# Antibody recognition of a (2Fe-2S) ferredoxin domain-containing protein

Target, a (2Fe-2S) ferredoxin domain-containing protein from Eubacteriales: MRFKCGVRFCGGCNPRYDRGKALEKIKEHFKDRIEFSYAKEDVDYDILLVIGGCTNNCASFSQFNSRLGHITMWSENHIDRIIEELEATLLKES

Starting Fv, with heavy (HC) and light (LC) chains each numbered sequentially: VH: EVQLVESGGVLVKPGGSLKLSCAASGFKFSDYILSWVRQTPEKRLEWVATIESGETGSYYTDDVKGRFTVSRDNARNNLFLQMSHLRSEDTGIYYCSRFKLTGVFEFWGRGTTLTVSS VL: DIQMTQSPTSLSVSVGETVTITCRISENSHKALAWYQQKEGKSPQLLVYAVSNLADGVPSRFSGSGSGTQYSLKINSLQSEDFGNYYCQHATGVLLTFGGGTKVEIK

Folding the sequences together gives this model.
């Protein structure tokens, strides 16, 4: 069963970076190793990826379920950190 | 091996200023988000400040806003905390740590002790 | 503001006993609840993240559980190296809050 990541776009201000492009870079790195999908309340995810537009002005995401909690970004500079932290998570899960 | 070594903690009188340093090794310093966390004499842990990997964003607990400034020198693998208008409640052990985007502190230094007293 | 209440404040226990530490949070944690151990004279170390996931190298006698506003750290068959201070921690975005700590000391 493939590792499932729920994606939540969240922010209280204008994005300072292209969040869709950031998600695509992350998805391209993992290809089929992680299933990324828009978060839904009735799905159990392995982790949530919260993509904010700026500092932590995210709307609620407590309605979504995950066993490993969530990982949050709010800057284009976080793409590489997200990738490294998710890679470490996958390694621990194998 | 990841190492974080804090320094600069001394006795300072109230109202004084001090700069703490954290020397990092064993990882690509410029890629990581870093934080200062302090431990009071009562053994409480308190988050103090966080700085982005790119030196462009910093965040502070309310108690230290306007008095403390976190900064980094990526060329020399150093994290700094510039403190001013020190108060007795700033007394404690100051740790630097790597901050993960999952909201936790994974690696901690050994700490440096600041005492603010008359 | 997030209020975190950690209990008990201290415990005296013997090796081999089972210990439970509780952390109550004024709002739903969103599973961003972690536990740290600090042995005497040492810096804190991550034990548990995302409620129930053990950090690398942490023995299986440690376990985390809970949901919503109440969380627990359990130590089964406590060992002599386990005494020290324990802290829960919650993150809401860039805001980070620690519980008040629990001192676990040998009887």

All structures and outcomes below were computed, and remain predictions untested by experiment.

## Round 1

HC L101Y was paired with LC G93N. The leucine, in CDR-H3, lay among target I71, W74, H78, R81 and I82, its backbone hydrogen-bonded to target T72 and E85; the glycine made no lasting contact. The variant was predicted to bind far more weakly than the starting design and could not be placed reliably. Tyrosine may have been too bulky, though either mutation could have been responsible.

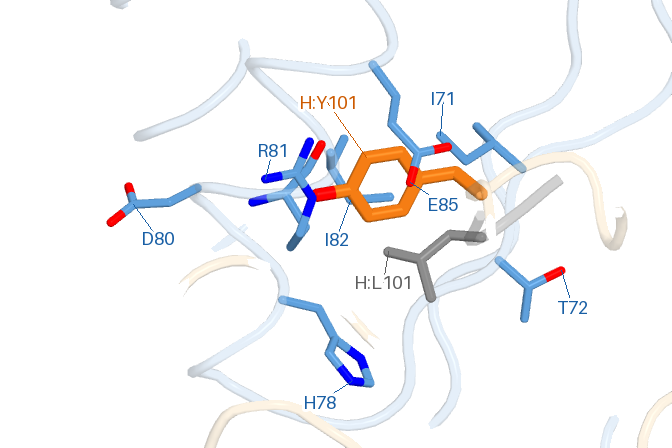
HC L101Y, overlaid on the earlier pose near target I71, H78 and I82, with the old side chain gray, the new one orange and target residues blue. Each close-up shows one of several predicted models, with close polar atoms joined by dashes; the description keeps to bonds found in a majority of the models.

## Round 2

HC L101Q changed the same leucine alone. The modelled interface deteriorated sharply, leaving no dependable binding geometry. Glutamine is close to leucine in size, so the likely cost was burying a polar amide against the target's isoleucines and tryptophan.

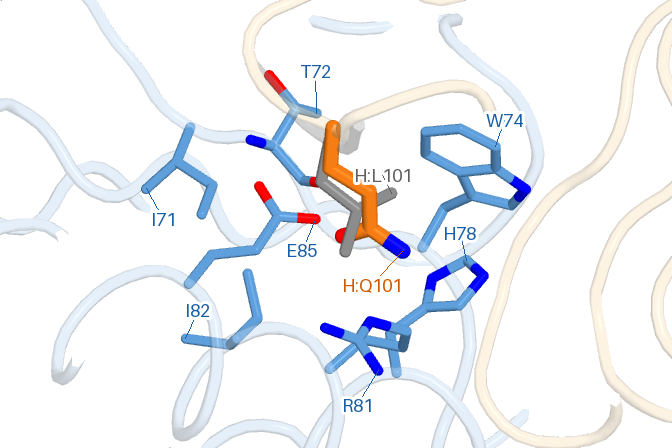
HC L101Q, overlaid on the earlier pose beside target I71, W74 and I82.

## Round 3

LC H30N came with LC V94G. The histidine rested against target F61 and S62, hydrogen-bonding to the latter, while the valine touched target W74. The pair was expected to reduce affinity. Asparagine kept both neighbors but lacked the hydrogen bond, and glycine merely grazed target T55. Uncovering the tryptophan plausibly contributed.

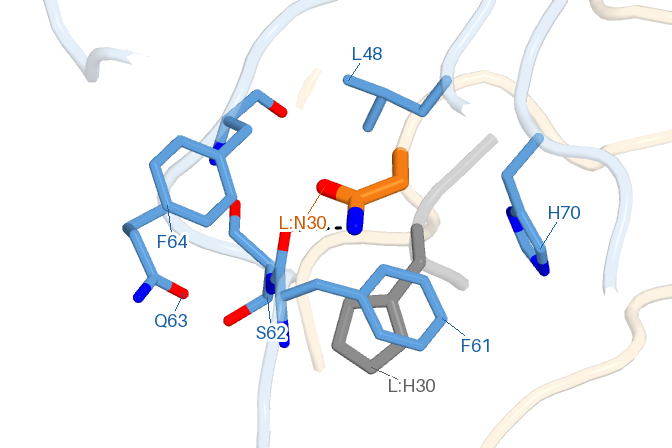
LC H30N beside target F61 and S62.

## Round 4

HC Y59R accompanied HC L101A. The CDR-H2 tyrosine contacted target T55 and W74 and hydrogen-bonded to W74; the leucine filled its largely hydrophobic pocket. Binding was predicted to be severely impaired, and the variant's position on the target was uncertain. Alanine probably left a cavity, although arginine's share of the damage could not be separated.

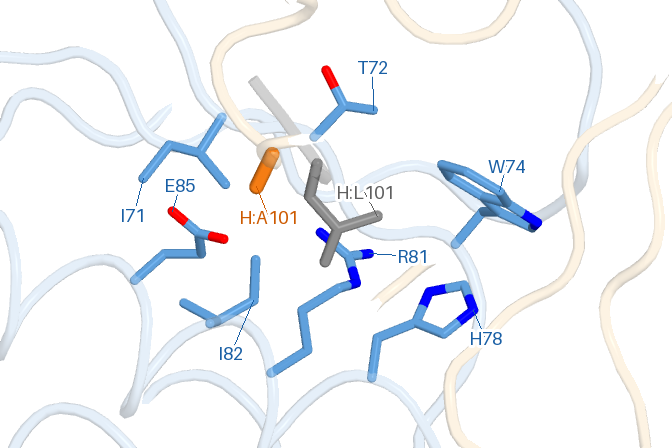
HC L101A with target I71, W74 and I82.

## Round 5

HC D31I replaced a CDR-H1 aspartate lying near the like charge of target E84. This variant was predicted to bind more weakly. Isoleucine removed the apparent repulsion and reached target R81, so the contacts did not explain the loss. The starting design remained the running best.

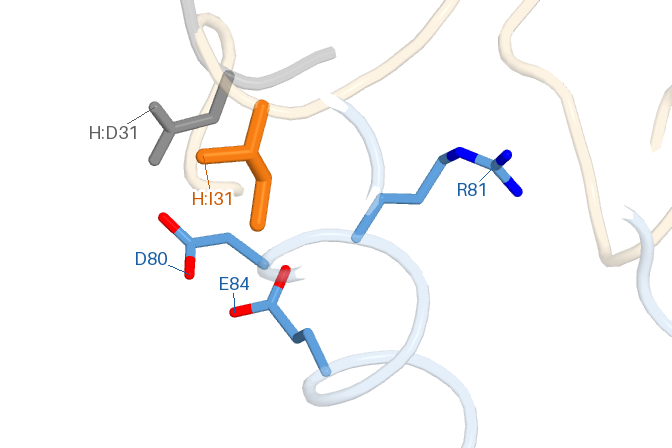
HC D31I near target R81 and E84.

## Round 6

HC K100I was combined with LC A55S. The lysine lay against target E85, and the alanine had no consistent partner. A large drop in affinity was expected, and no trustworthy complex emerged. Isoleucine's β-branch may have distorted CDR-H3, but neither mutation was tested alone.

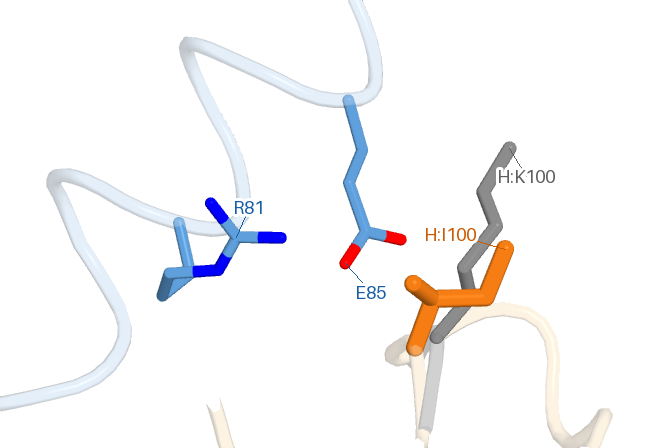
HC K100I near target R81 and E85.

## Round 7

HC E52D was joined by LC Y49R. The glutamate lay against target H78 and hydrogen-bonded to it and to target W74; the framework tyrosine only brushed target K92. The modelled interface improved, and both mutations entered the running best.

The shorter aspartate retained the bond to H78, while arginine reached the backbone of target L68. HC I33 also met target H78, and HC K100 formed a salt bridge with target E85, although HC L101 lost its bond to that residue. The new polar pairings may have accounted for the gain.

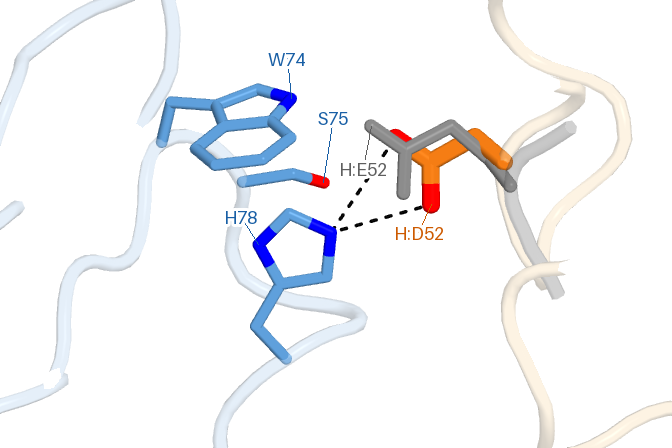
HC E52D beside target W74 and H78.

## Round 8

HC Y32K and HC L101F were made together. The tyrosine contacted target R81 and E84, hydrogen-bonding to E84; the leucine touched target W74, H78 and I82 and paired backbones with target T72. The result was predicted to bind much more weakly.

Lysine formed a salt bridge with E84 but left R81. Phenylalanine made broad contact in the pocket, yet the salt bridge between HC K100 and target E85 disappeared. Crowding by the new ring, or loss of the tyrosine, may have outweighed the added contacts.

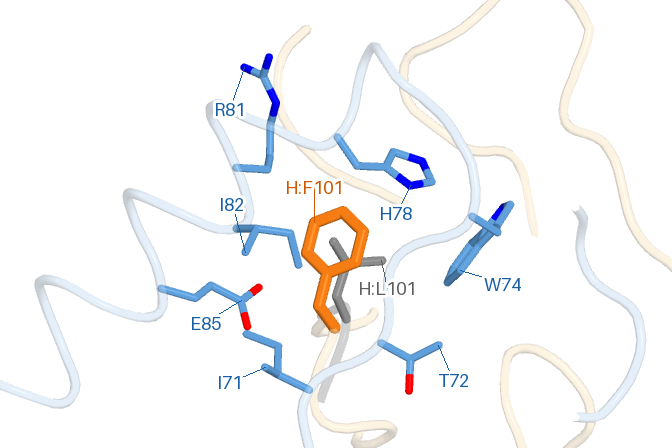
HC L101F among target I71, W74, H78 and I82.

## Round 9

HC Y59F removed the hydroxyl from a tyrosine that touched target T55 and hydrogen-bonded to target W74. Predicted affinity was essentially unchanged, and tyrosine was retained. Phenylalanine lay against both residues, suggesting that the hydrogen bond was dispensable or offset by nonpolar contact.

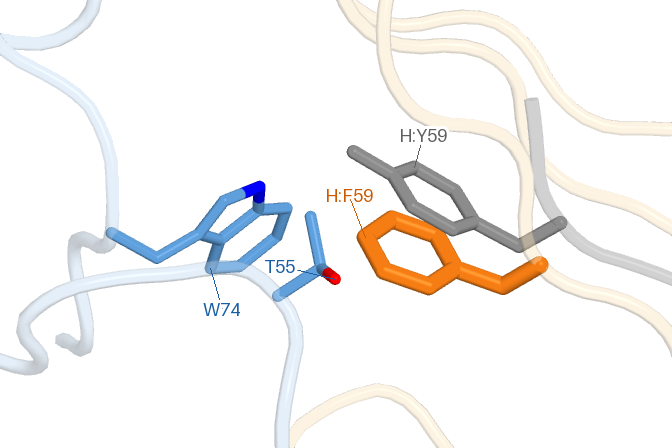
HC Y59F beside target T55 and W74.

## Round 10

LC H30N returned, now with LC L95Y. The histidine lay against target F61 and S62, its backbone bonded to target H70; the leucine skimmed target N57. These mutations were expected to enhance affinity, and both were carried forward.

Asparagine preserved those contacts and added a hydrogen bond to the S62 backbone, while tyrosine remained marginal to the interface. A small amide may suit this target loop, but partner mutation and background both differed from round 3, leaving the credit uncertain.

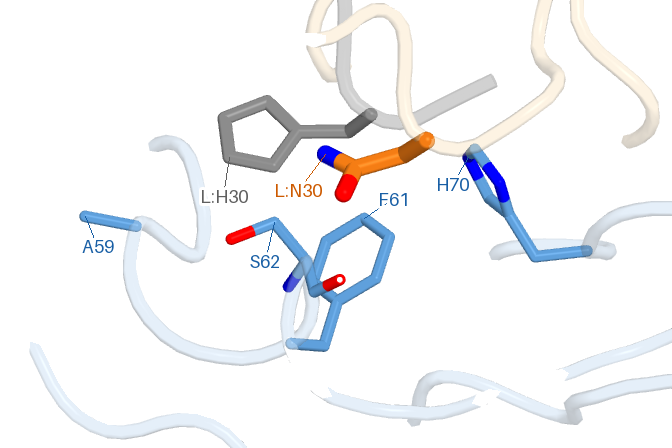
LC H30N with target F61, S62 and H70.

## Round 11

HC Y59L was coupled with HC K100N. The tyrosine touched target T55 and bonded to target W74, and the lysine formed its salt bridge with target E85. The modelled interface deteriorated.

Leucine contacted T55 and W74, and asparagine offered E85 a neutral hydrogen bond. Elsewhere, HC D52, LC N30 and LC R49 lost hydrogen bonds to target W74, S62 and L68, respectively, suggesting that the whole Fv had shifted.

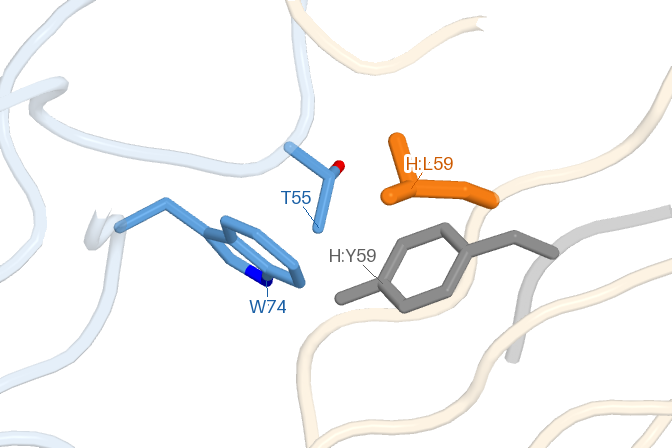
HC Y59L beside target T55 and W74.

## Round 12

HC G54H added a side chain where glycine had scarcely reached target N77. Predicted binding stayed about the same, so glycine was kept. Histidine settled against N77, but this apparently peripheral contact offered little.

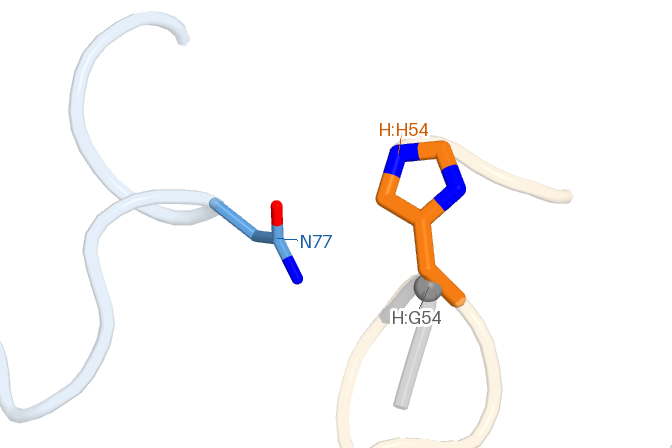
HC G54H next to target N77.

## Round 13

HC K100L and HC T102M altered both flanks of HC L101. The lysine was salt-bridged to target E85, and the threonine touched target I71 and E85. The variant was predicted to bind more tightly and became the running best.

Leucine lay against E85, methionine contacted I71 and E85, and the backbones of HC L101 and M102 both hydrogen-bonded to E85. Together the mutations apparently seated CDR-H3 better, satisfying the carboxylate through the backbone without a countercharge.

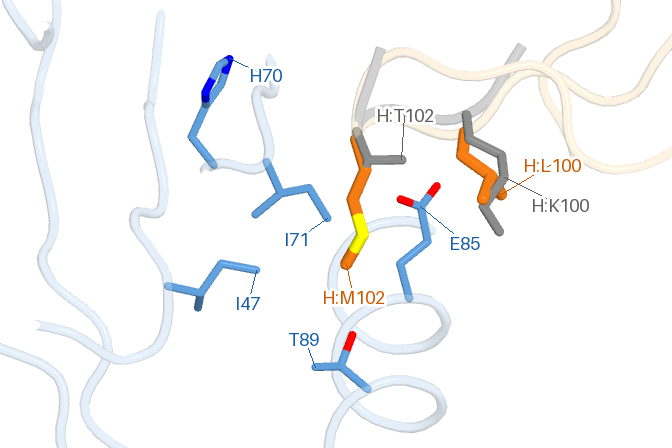
HC T102M and K100L near target I71, E85 and T89.

## Round 14

HC Y59F was revisited alongside HC L100N. The tyrosine still touched target T55 and bonded to target W74, while the leucine rested on target E85. The combination was predicted to impair binding.

Phenylalanine kept only T55. Asparagine hydrogen-bonded to E85, but the backbone bonds from HC L101 and M102 vanished. LC R49 gained a salt bridge to E85, while HC E106 brought a like charge close. Since Y59F had been neutral earlier, asparagine was the likelier cause.

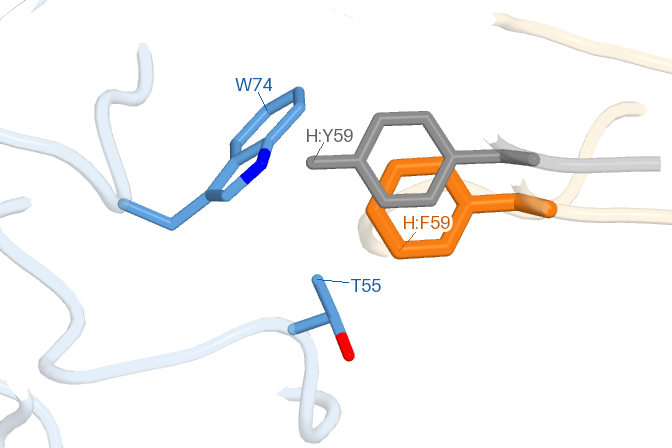
HC Y59F with target T55 and W74.

## Round 15

HC S53P replaced a CDR-H2 serine that made only glancing contact with target N77. The mutation was expected to enhance affinity and was adopted.

Proline lay against target R81, as did HC I33, which left target H78. LC N28 and N30 gained hydrogen bonds to target S62 and S60, respectively, while LC L54 lost one to target K92. Proline probably stiffened the loop and supplied a nonpolar surface for the arginine's aliphatic stem.

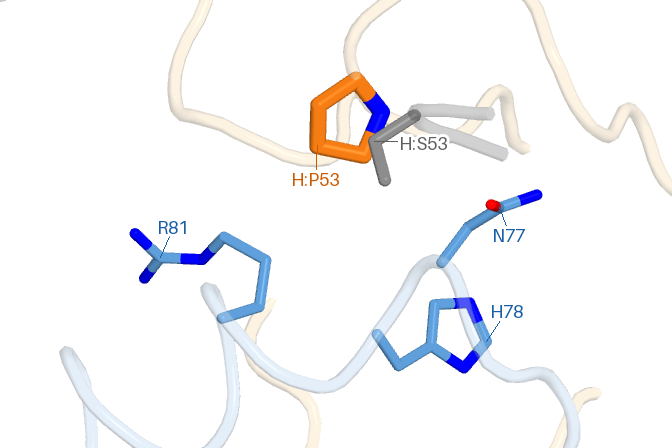
HC S53P near target N77, H78 and R81.

## What the target asks of a binder

The best design overall came from round 15 and carried HC E52D, S53P, K100L and T102M with LC H30N, Y49R and L95Y. It was predicted to bind far more tightly than the starting design, with a confidently modelled interface.

Final sequences: VH: EVQLVESGGVLVKPGGSLKLSCAASGFKFSDYILSWVRQTPEKRLEWVATIDPGETGSYYTDDVKGRFTVSRDNARNNLFLQMSHLRSEDTGIYYCSRFLLMGVFEFWGRGTTLTVSS VL: DIQMTQSPTSLSVSVGETVTITCRISENSNKALAWYQQKEGKSPQLLVRAVSNLADGVPSRFSGSGSGTQYSLKINSLQSEDFGNYYCQHATGVYLTFGGGTKVEIK

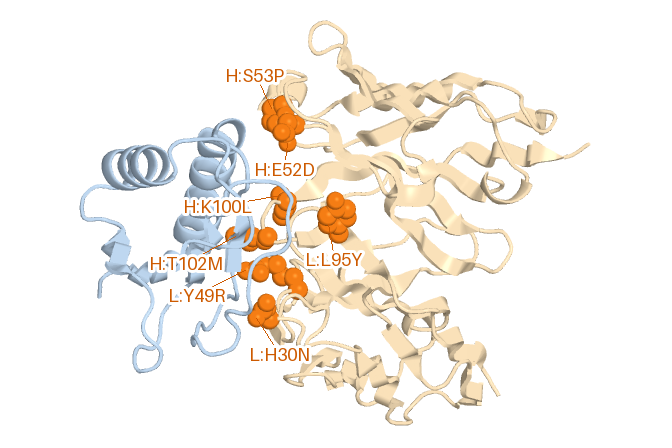
The final complex, with the target pale blue, the binder pale orange and the mutated side chains as orange spheres.

The predictions favored leucine at HC 101, set among target I71, W74, H78, R81 and I82 and paired with the T72 backbone. Flanking leucine and methionine at HC 100 and 102 were favored together, with the loop's backbone bonding to target E85.

Around this core, the preferred design placed a short acid at HC 52 against target H78, proline at HC 53 and tyrosine at HC 32 against target R81, and an aromatic ring at HC 59 and valine at LC 94 against target T55 and W74. Polar groups held the edges: LC N30 at target S60–S62, LC R49 at the target L68 backbone, and LC D56 opposite target K92.

The predictions argued against a polar residue at HC 101 and against isoleucine at HC 31. Less conclusively, because other mutations came with them, they disfavored alanine or aromatics at HC 101, asparagine or isoleucine at HC 100, lysine at HC 32 and glycine at LC 94. An added contact or salt bridge did not by itself ensure tighter predicted binding.